# Nanobody substitutions against a phosphotransferase EIIB domain

The target was a phosphotransferase system EIIB component type 2/3 domain-containing protein from Bacillota.

Target sequence: MKKVLIAGGLCGTTMLTAADKIKERCLTRNQEIHVKIQNLWETSYVTPGYDLIIEMFPFFEEEKCPVISGKPFISHIGEKALIEQIVNHLEE

Starting nanobody, numbered sequentially along the chain: QVQLQESGGGLVQAGGSLRLSCTTSGLTSNNYGMSWFRQAPGEEREFVGAIIVKDGFTDYADSVKGRFTISRDNAKNTFYLQMNSLKTEDTAVYYCAALGRSRKYPRLFEIYWGQGTQVTVSS

Computed backbone of the complex, before any changes:
Amino acid sequence: MKKVLIAGGLCGTTMLTAADKIKERCLTRNQEIHVKIQNLWETSYVTPGYDLIIEMFPFFEEEKCPVISGKPFISHIGEKALIEQIVNHLEE
Amino acid sequence: QVQLQESGGGLVQAGGSLRLSCTTSGLTSNNYGMSWFRQAPGEEREFVGAIIVKDGFTDYADSVKGRFTISRDNAKNTFYLQMNSLKTEDTAVYYCAALGRSRKYPRLFEIYWGQGTQVTVSS
């Protein structure tokens, strides 16, 4: 089971909605994933062991796993394309 | 020695506007986020909105979307919260805060808080 981190210092509703959309799209492709949401203003330590990081702030550099910008979940521009990119990454 | 100082709070009537300022010092890179939080008496601190300093991208809590705007003065280390169409529910102490990755402990994020400025919205 792939583990995805959604991390940022943004409104928790935005991150919850993003997590739900990713899980829903993965389910339609018969893929079970675990999504962790971390509000960096509440918990400032980030544990290792994720297969993908979706960053809502561009803070993650030189990570052991791929990092994808979550900006389309905030702007609502290019959101569908981002979801497909994420799902394709998780199937590899 | 990062320092954040809010100013511009005060008393304003419902429907009015107010602009808060956050003056920063000691932030030596653009790789951080700035946020406004607020706290009413007896309540937990509440996220209001944030700006990603590097590219100017903003996001807001649903309760303030369309009424509040965060911006940055490019010539100075000052961030603003423009508050329009104020409601009595907006009464709180407003804090600016900065979030950035620790250089010493890469799995840790450092958070710096201002002292707060009071905003009171009367009916």
């Amino acid at each position: 089971m792939k583990k995805v981190l959604i991390a940022g210092g943004l409104c928790g509703t935005t991150m919850l909605t993003a997590a739900d959309k990713i899980k829903e799209r993965c389910l339609t492709r018969n893929q079970e994933i675990h999504v962790k949401i971390q509000n960096l203003w509440e918990t400032s330590y980030v544990t290792p062991g994720y297969d993908l990081i979706i960053e809502m702030f561009p803070f993650f550099e030189e990570e052991k796993c791929p990092v994808i910008s979550g900006k389309p979940f905030i702007s609502h521009i290019g959101e569908k394309a981002l979801i497909e990119q994420i799902v394709n990454h998780l199937e590899e | 020695q990062v320092q954040l100082q809010e100013s511009g709070g005060g008393l304003v009537q419902a429907g009015g506007s107010l602009r808060l300022s956050c003056t920063t010092s000691g932030l030596t890179s653009n790789n951080y986020g700035m946020s406004w939080f607020r706290q009413a008496p007896g309540e937990e601190r509440e996220f209001v909105g944030a700006i990603i300093v590097k590219d100017g991208f903003t996001d807001y809590a649903d309760s303030v979307k369309g009424r509040f705007t965060i911006s940055r003065d490019n010539a100075k280390n000052t961030f603003y919260l423009q508050m329009n169409s104020l409601k009595t529910e907006d009464t709180a102490v407003y804090y600016c805060a900065a979030l950035g990755r620790s250089r010493k402990y890469p799995r840790l994020f450092e958070i710096y808080w201002g002292q707060g400025t009071q905003v009171t919205v009367s009916s």

Every structure and binding outcome described here was computed rather than measured.

## CDR3 and its neighbouring loops

Under L99F+R101N, predicted binding was far worse than for the starting design, which remained the running best. Binder L99 had rested against target L40, W41, F57 and F59, while R101 had hydrogen-bonded to the backbone of target F59 and E61 and formed a salt bridge with E63. The candidate could not be placed reliably. Phenylalanine may have crowded the hydrophobic patch, or the short, neutral asparagine may have given up useful polar contacts.

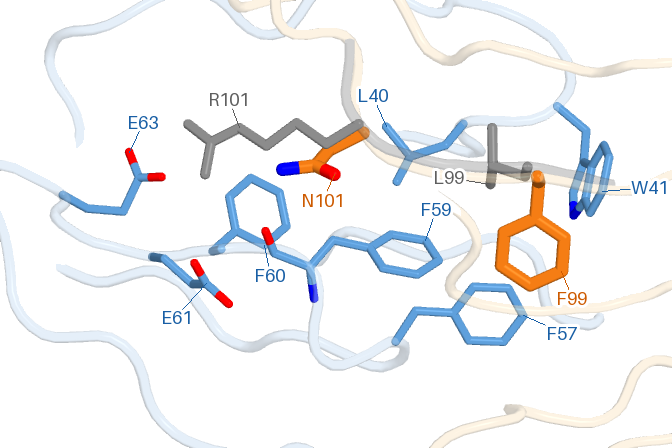
L99F+R101N laid onto the earlier design's pose near target L40, W41, F59, E61 and E63, with old side chains gray, new ones orange and target residues blue. In every panel, a dashed line is a polar contact in that particular model; some don't hold up in repeat predictions, and the text doesn't count them.

When N31R+F57W was made, the binder was predicted to bind worse, and the pair was dropped. Binder N31 had touched target F59, and binder F57 had lain against target K71, I74 and S75. Both replacements were larger, but without a trustworthy pose neither could be singled out.

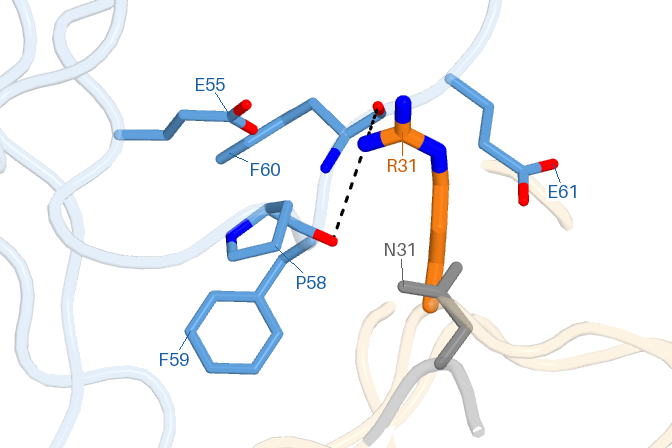
N31R beside target P58, F59 and E61.

The interface with T58A+L99M was likely about equal to that of the running best, which was retained. Binder position 58 only grazed target I74, before and after. M99 kept target L40, W41 and F57 but lost F59, while binder F109 gained a backbone hydrogen bond to target S44. A flexible, nonpolar methionine seemed an adequate stand-in for leucine.

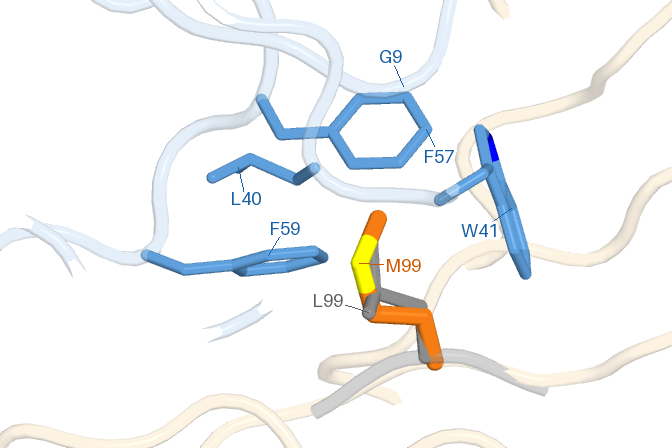
L99M among target L40, W41, F57 and F59.

Under G33A+G100R+K104Y, predicted binding was better, and this candidate became the running best. Binder G33 had scarcely reached target W41, F57 and F59, whereas alanine's methyl group packed against the two phenylalanines. Positions 100 and 104 made no lasting target contact in either form. The added packing was a plausible cause, although the substitutions were not tested separately.

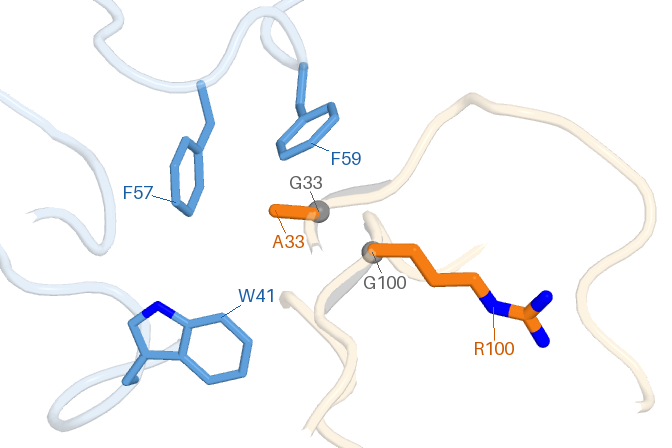
G33A and G100R, shown with target W41, F57 and F59.

When F57L+L108R was made, the binder was expected to bind better, and both substitutions were carried forward. Binder L57 kept only target K71 of the ring's three partners, and R108 kept target Y45 but lost S44. Elsewhere, binder R101 gained a salt bridge with target E61, while some packing on target P58 and F59 disappeared. Since both changed residues touched less, the contacts offered no simple explanation.

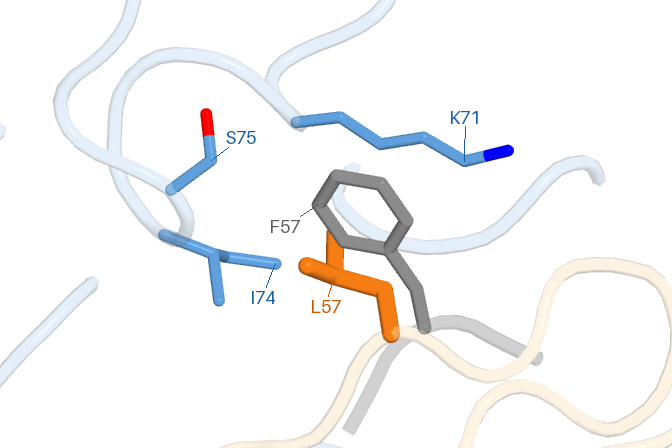
F57L beside target K71, I74 and S75.

## The surface around target W41 and S44

The interface with A33L was likely better than that of the running best, which it replaced. Binder A33 by then packed only on target F57, and leucine reached G9 and W41 as well. This lone substitution suggested that a larger nonpolar side chain filled spare room beside the target's aromatic rings.

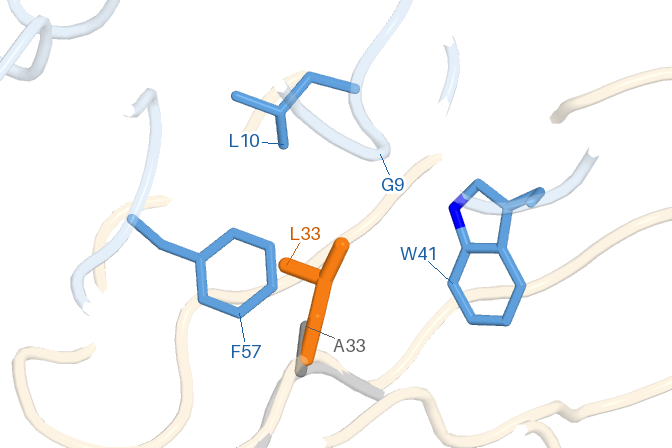
A33L among target G9, L10, W41 and F57.

Under F109L, predicted binding was better, so the leucine was kept. Binder F109 had packed on target L40, V46, F59 and F60. L109 retained L40 and F59, exchanged the other two for T43, S44 and Y45, and preserved the backbone-to-backbone hydrogen bond with S44. The smaller, branched side chain may have settled more comfortably against this target loop.

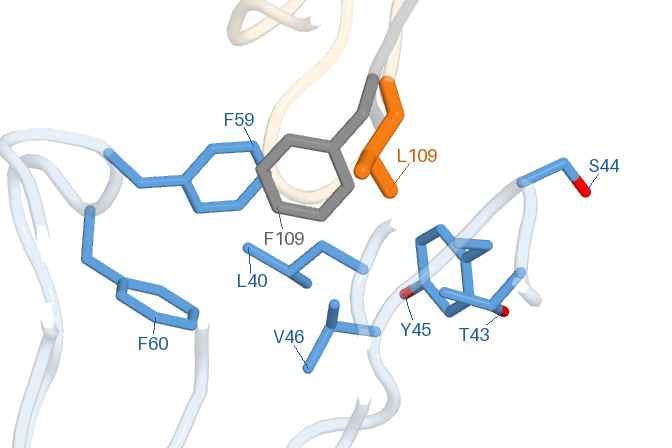
F109L with target L40, T43, S44, Y45, V46, F59 and F60.

## The interface from target G9 to E63

When A50S+R101Y+R107K was made, the binder was predicted to bind far worse, and the candidate was discarded. Binder S50 gained a hydrogen bond to the backbone of target G9, which alanine had only brushed. Y101 still packed on target F59 but lost arginine's backbone hydrogen bond there and its salt bridge with E61.

Binder R107 had packed on target Y45, V46 and P48, paired with the V46 backbone and formed a salt bridge with E63. K107 merely grazed target E61, and neighbouring L109 lost its hydrogen bond with target S44. Keeping a positive charge had not preserved this network, though the lysine could not be blamed alone.

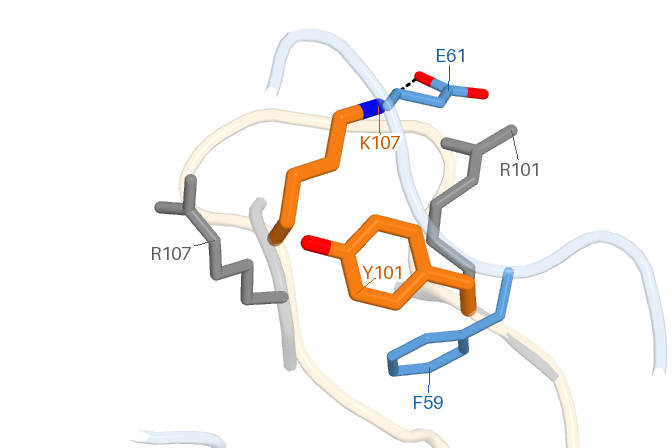
R107K and R101Y near target F59 and E61, with the old binder laid onto the new pose.

The interface with D59R+R107Y was likely far worse than that of the running best, which stood. Binder D59 had packed on target L10 and hydrogen-bonded to T14 and the C11 backbone. The candidate reversed that residue's charge and also removed the arginine that paired with target E63. No dependable pose emerged, and either change might have been responsible.

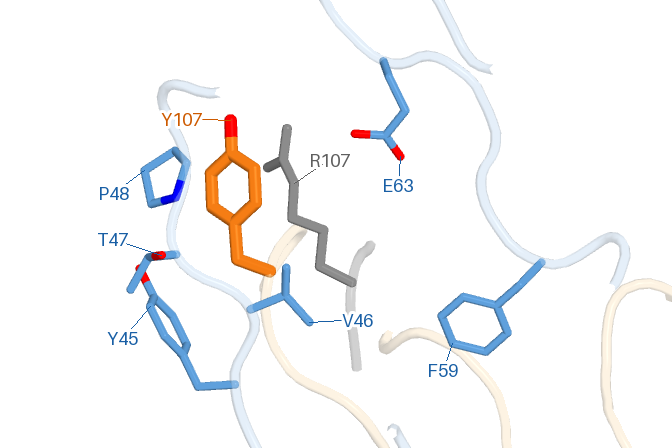
R107Y near target Y45, V46, P48 and E63.

Under L99K, predicted binding was far worse, and leucine stayed. Binder K99 still packed on target L40 and W41 and added hydrogen bonds to the backbone of L40 and T43. However, it lost target F57, and binder R101 lost its hydrogen bond to target F59. The new bonds probably could not repay the cost of stripping water from a charged group in such hydrophobic surroundings.

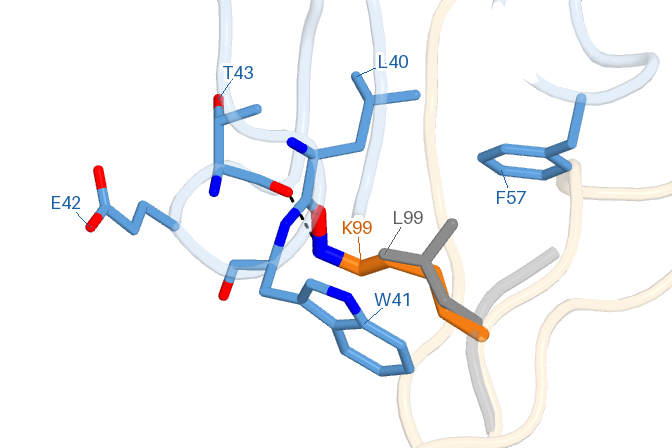
L99K among target L40, W41, T43 and F57.

When N31R+A98V was made, the binder was expected to bind better, and this became the running best. Binder N31 had hardly touched target P58, whereas R31 packed on P58 and E61 and formed a salt bridge with E61. Position 98 remained in marginal contact with target W41. Elsewhere, binder K54 gained packing on target P58 and R107 a hydrogen bond to the target T47 backbone, while R101 lost its bond to target F59.

The salt bridge was an appealing explanation, though A98V could have contributed. The result also cast suspicion on the tryptophan in N31R+F57W, but that pair had been made in a different background.

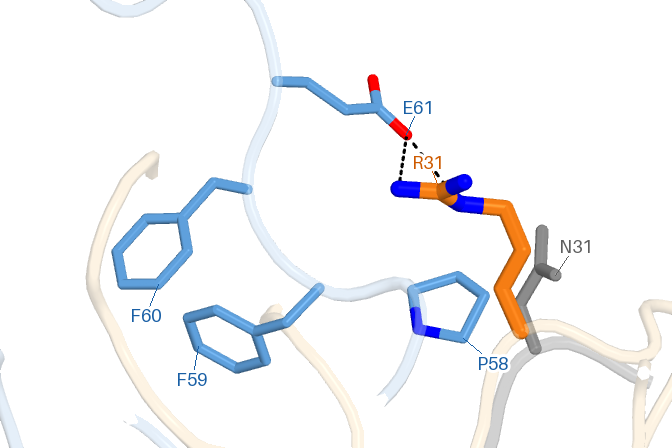
N31R beside target P58, F59, F60 and E61.

The interface with R101K was likely about equal to that of the running best, so arginine remained. Binder R101 now only packed on target F59. Lysine kept that contact and added packing and a salt bridge with target E61. Another positive partner may have offered little to a glutamate that binder R31 already engaged in the running best.

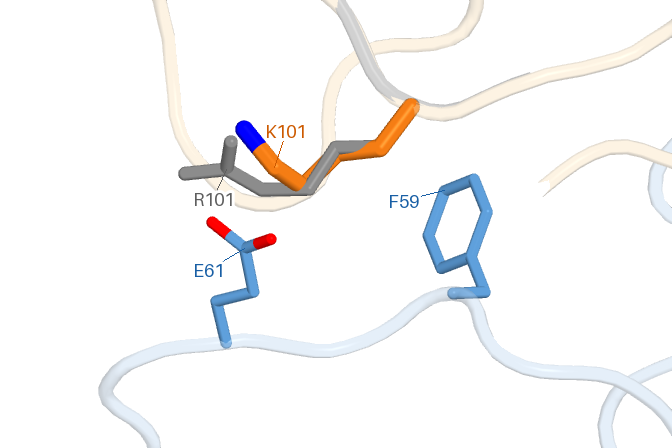
R101K beside target F59 and E61.

## CDR2 and target residues G9 to T14

Under A50I, predicted binding was far worse, and the substitution was rejected. Binder A50 had lightly touched target G9 and L10. Isoleucine packed on G9, but binder L33 lost its own contact there, and R31 lost its packing on target P58 and E61. The bulky, branched side chain may have displaced its neighbours in a space that was already full.

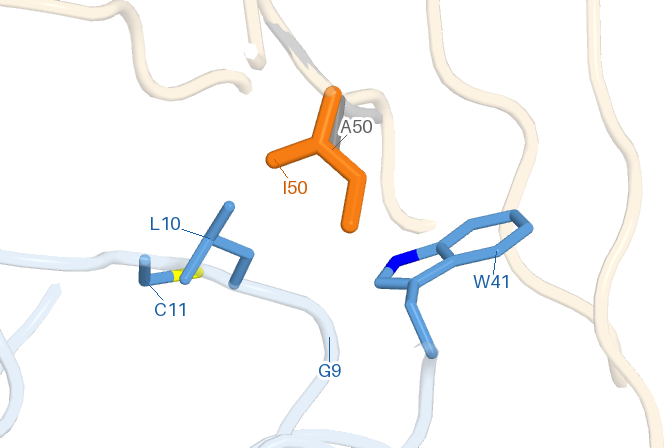
A50I among target G9, L10, C11 and W41.

When D59T was made, the binder was predicted to bind worse, so aspartate stayed. Binder D59 had packed on target L10 and T14 and hydrogen-bonded to T14 and the C11 backbone. Threonine only skimmed target L10, C11 and I74, and binder D62 lost its hydrogen bond to target T13. A single hydroxyl apparently could not replace a carboxylate, whose two oxygens can accept several hydrogen bonds.

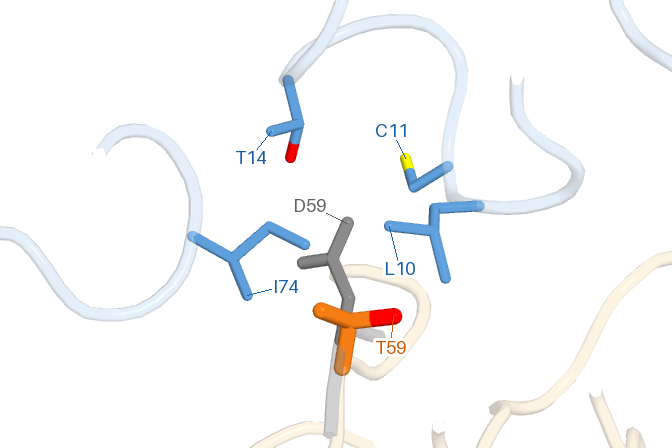
D59T beside target L10, C11, T14 and I74.

## The target's S44 loop and the T14 side

The interface with L109M was likely about equal to that of the running best, and leucine was retained. Binder M109 packed on the same target residues, L40, T43, S44, Y45 and F59, but lacked the backbone hydrogen bond with S44. Binder R107 traded its bond to target T47 for one to Y45 and added packing on F60. Preserved nonpolar packing, perhaps helped by that adjustment, seemed sufficient.

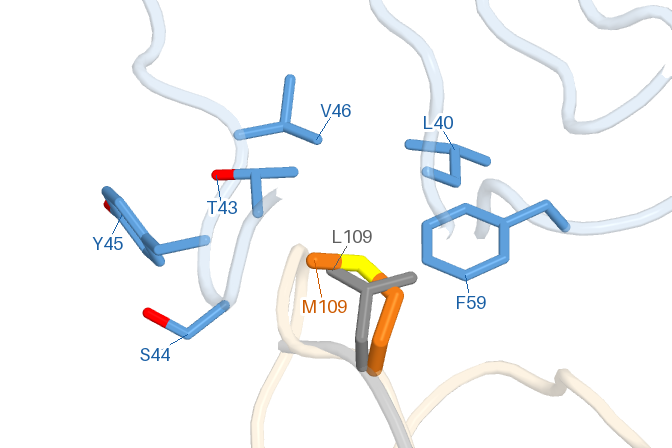
L109M with target L40, T43, S44, Y45 and F59.

Under D59M+R108W, predicted binding was worse, and neither substitution was kept. Binder M59 packed on target C11 and I74 but made neither of aspartate's hydrogen bonds. W108 added target S44 to the existing Y45 contact. Elsewhere, binder F47 lost its packing on target C11, and D62 and R107 lost hydrogen bonds to target T13 and T47, respectively. The polar losses echoed D59T, although the tryptophan's share was unknown.

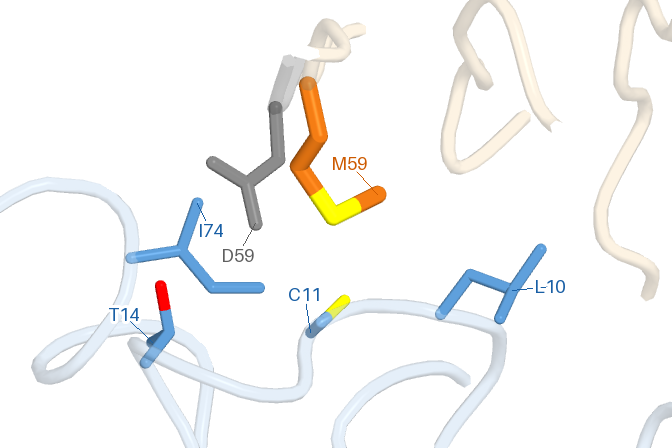
D59M beside target L10, C11, T14 and I74.

When L109F was made, the binder was expected to bind far worse, and the running best was unchanged. The restored phenylalanine packed on target L40, T43, S44 and F59 but lost Y45 and the backbone bond with S44. Binder R31 and K54 also lost packing on target P58, as did R31 on E61. Methionine had lost the same S44 bond without penalty, so the likelier problem was a rigid ring shifting the binder.

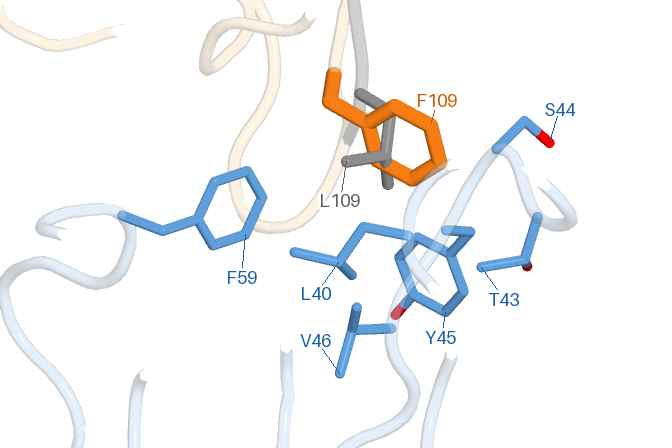
L109F with target L40, T43, S44, Y45, V46 and F59.

## The whole interface

The best design overall was the candidate that had introduced N31R+A98V. Relative to the start, it carried N31R+G33L+F57L+A98V+G100R+K104Y+L108R+F109L. It was predicted to bind far better than the starting nanobody, with a confidently modelled interface.

Final sequence: QVQLQESGGGLVQAGGSLRLSCTTSGLTSNRYLMSWFRQAPGEEREFVGAIIVKDGLTDYADSVKGRFTISRDNAKNTFYLQMNSLKTEDTAVYYCAVLRRSRYYPRRLEIYWGQGTQVTVSS

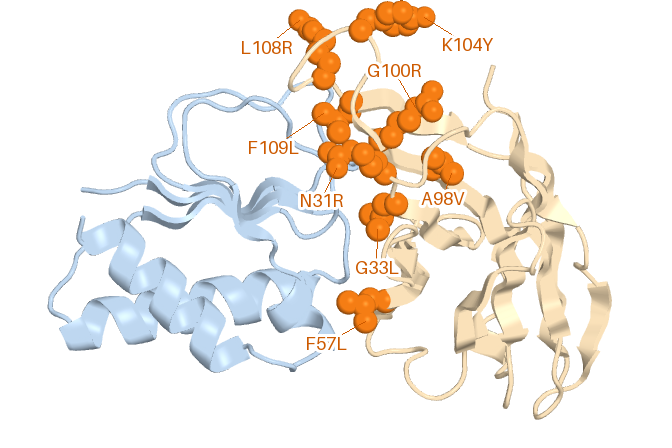
The whole final complex, with the target pale blue, the binder pale orange and side chains that differ from the start as orange spheres.

The predictions favored medium-sized nonpolar side chains against the target's hydrophobic patch of L40, W41, F57 and F59. Leucine suited binder positions 33, 99 and 109, with methionine apparently tolerated at the latter two. Binder S35, F37, A97 and I111 also packed around target W41, but were never varied.

Around that patch, the predictions favored aspartate at binder position 59, hydrogen-bonding to target C11 and T14, and a small residue, alanine, at position 50. They also supported arginine at 31, facing target E61, and at 107, lying along target Y45 to P48 and reaching E63, although neither was tested alone. Position 101 accepted arginine or lysine.

The clearest things to avoid were a charge at binder position 99, added bulk at 50, an aromatic ring at 109 and loss of the carboxylate at 59. A new contact counted for little in these predictions when it came at the expense of the surrounding fit.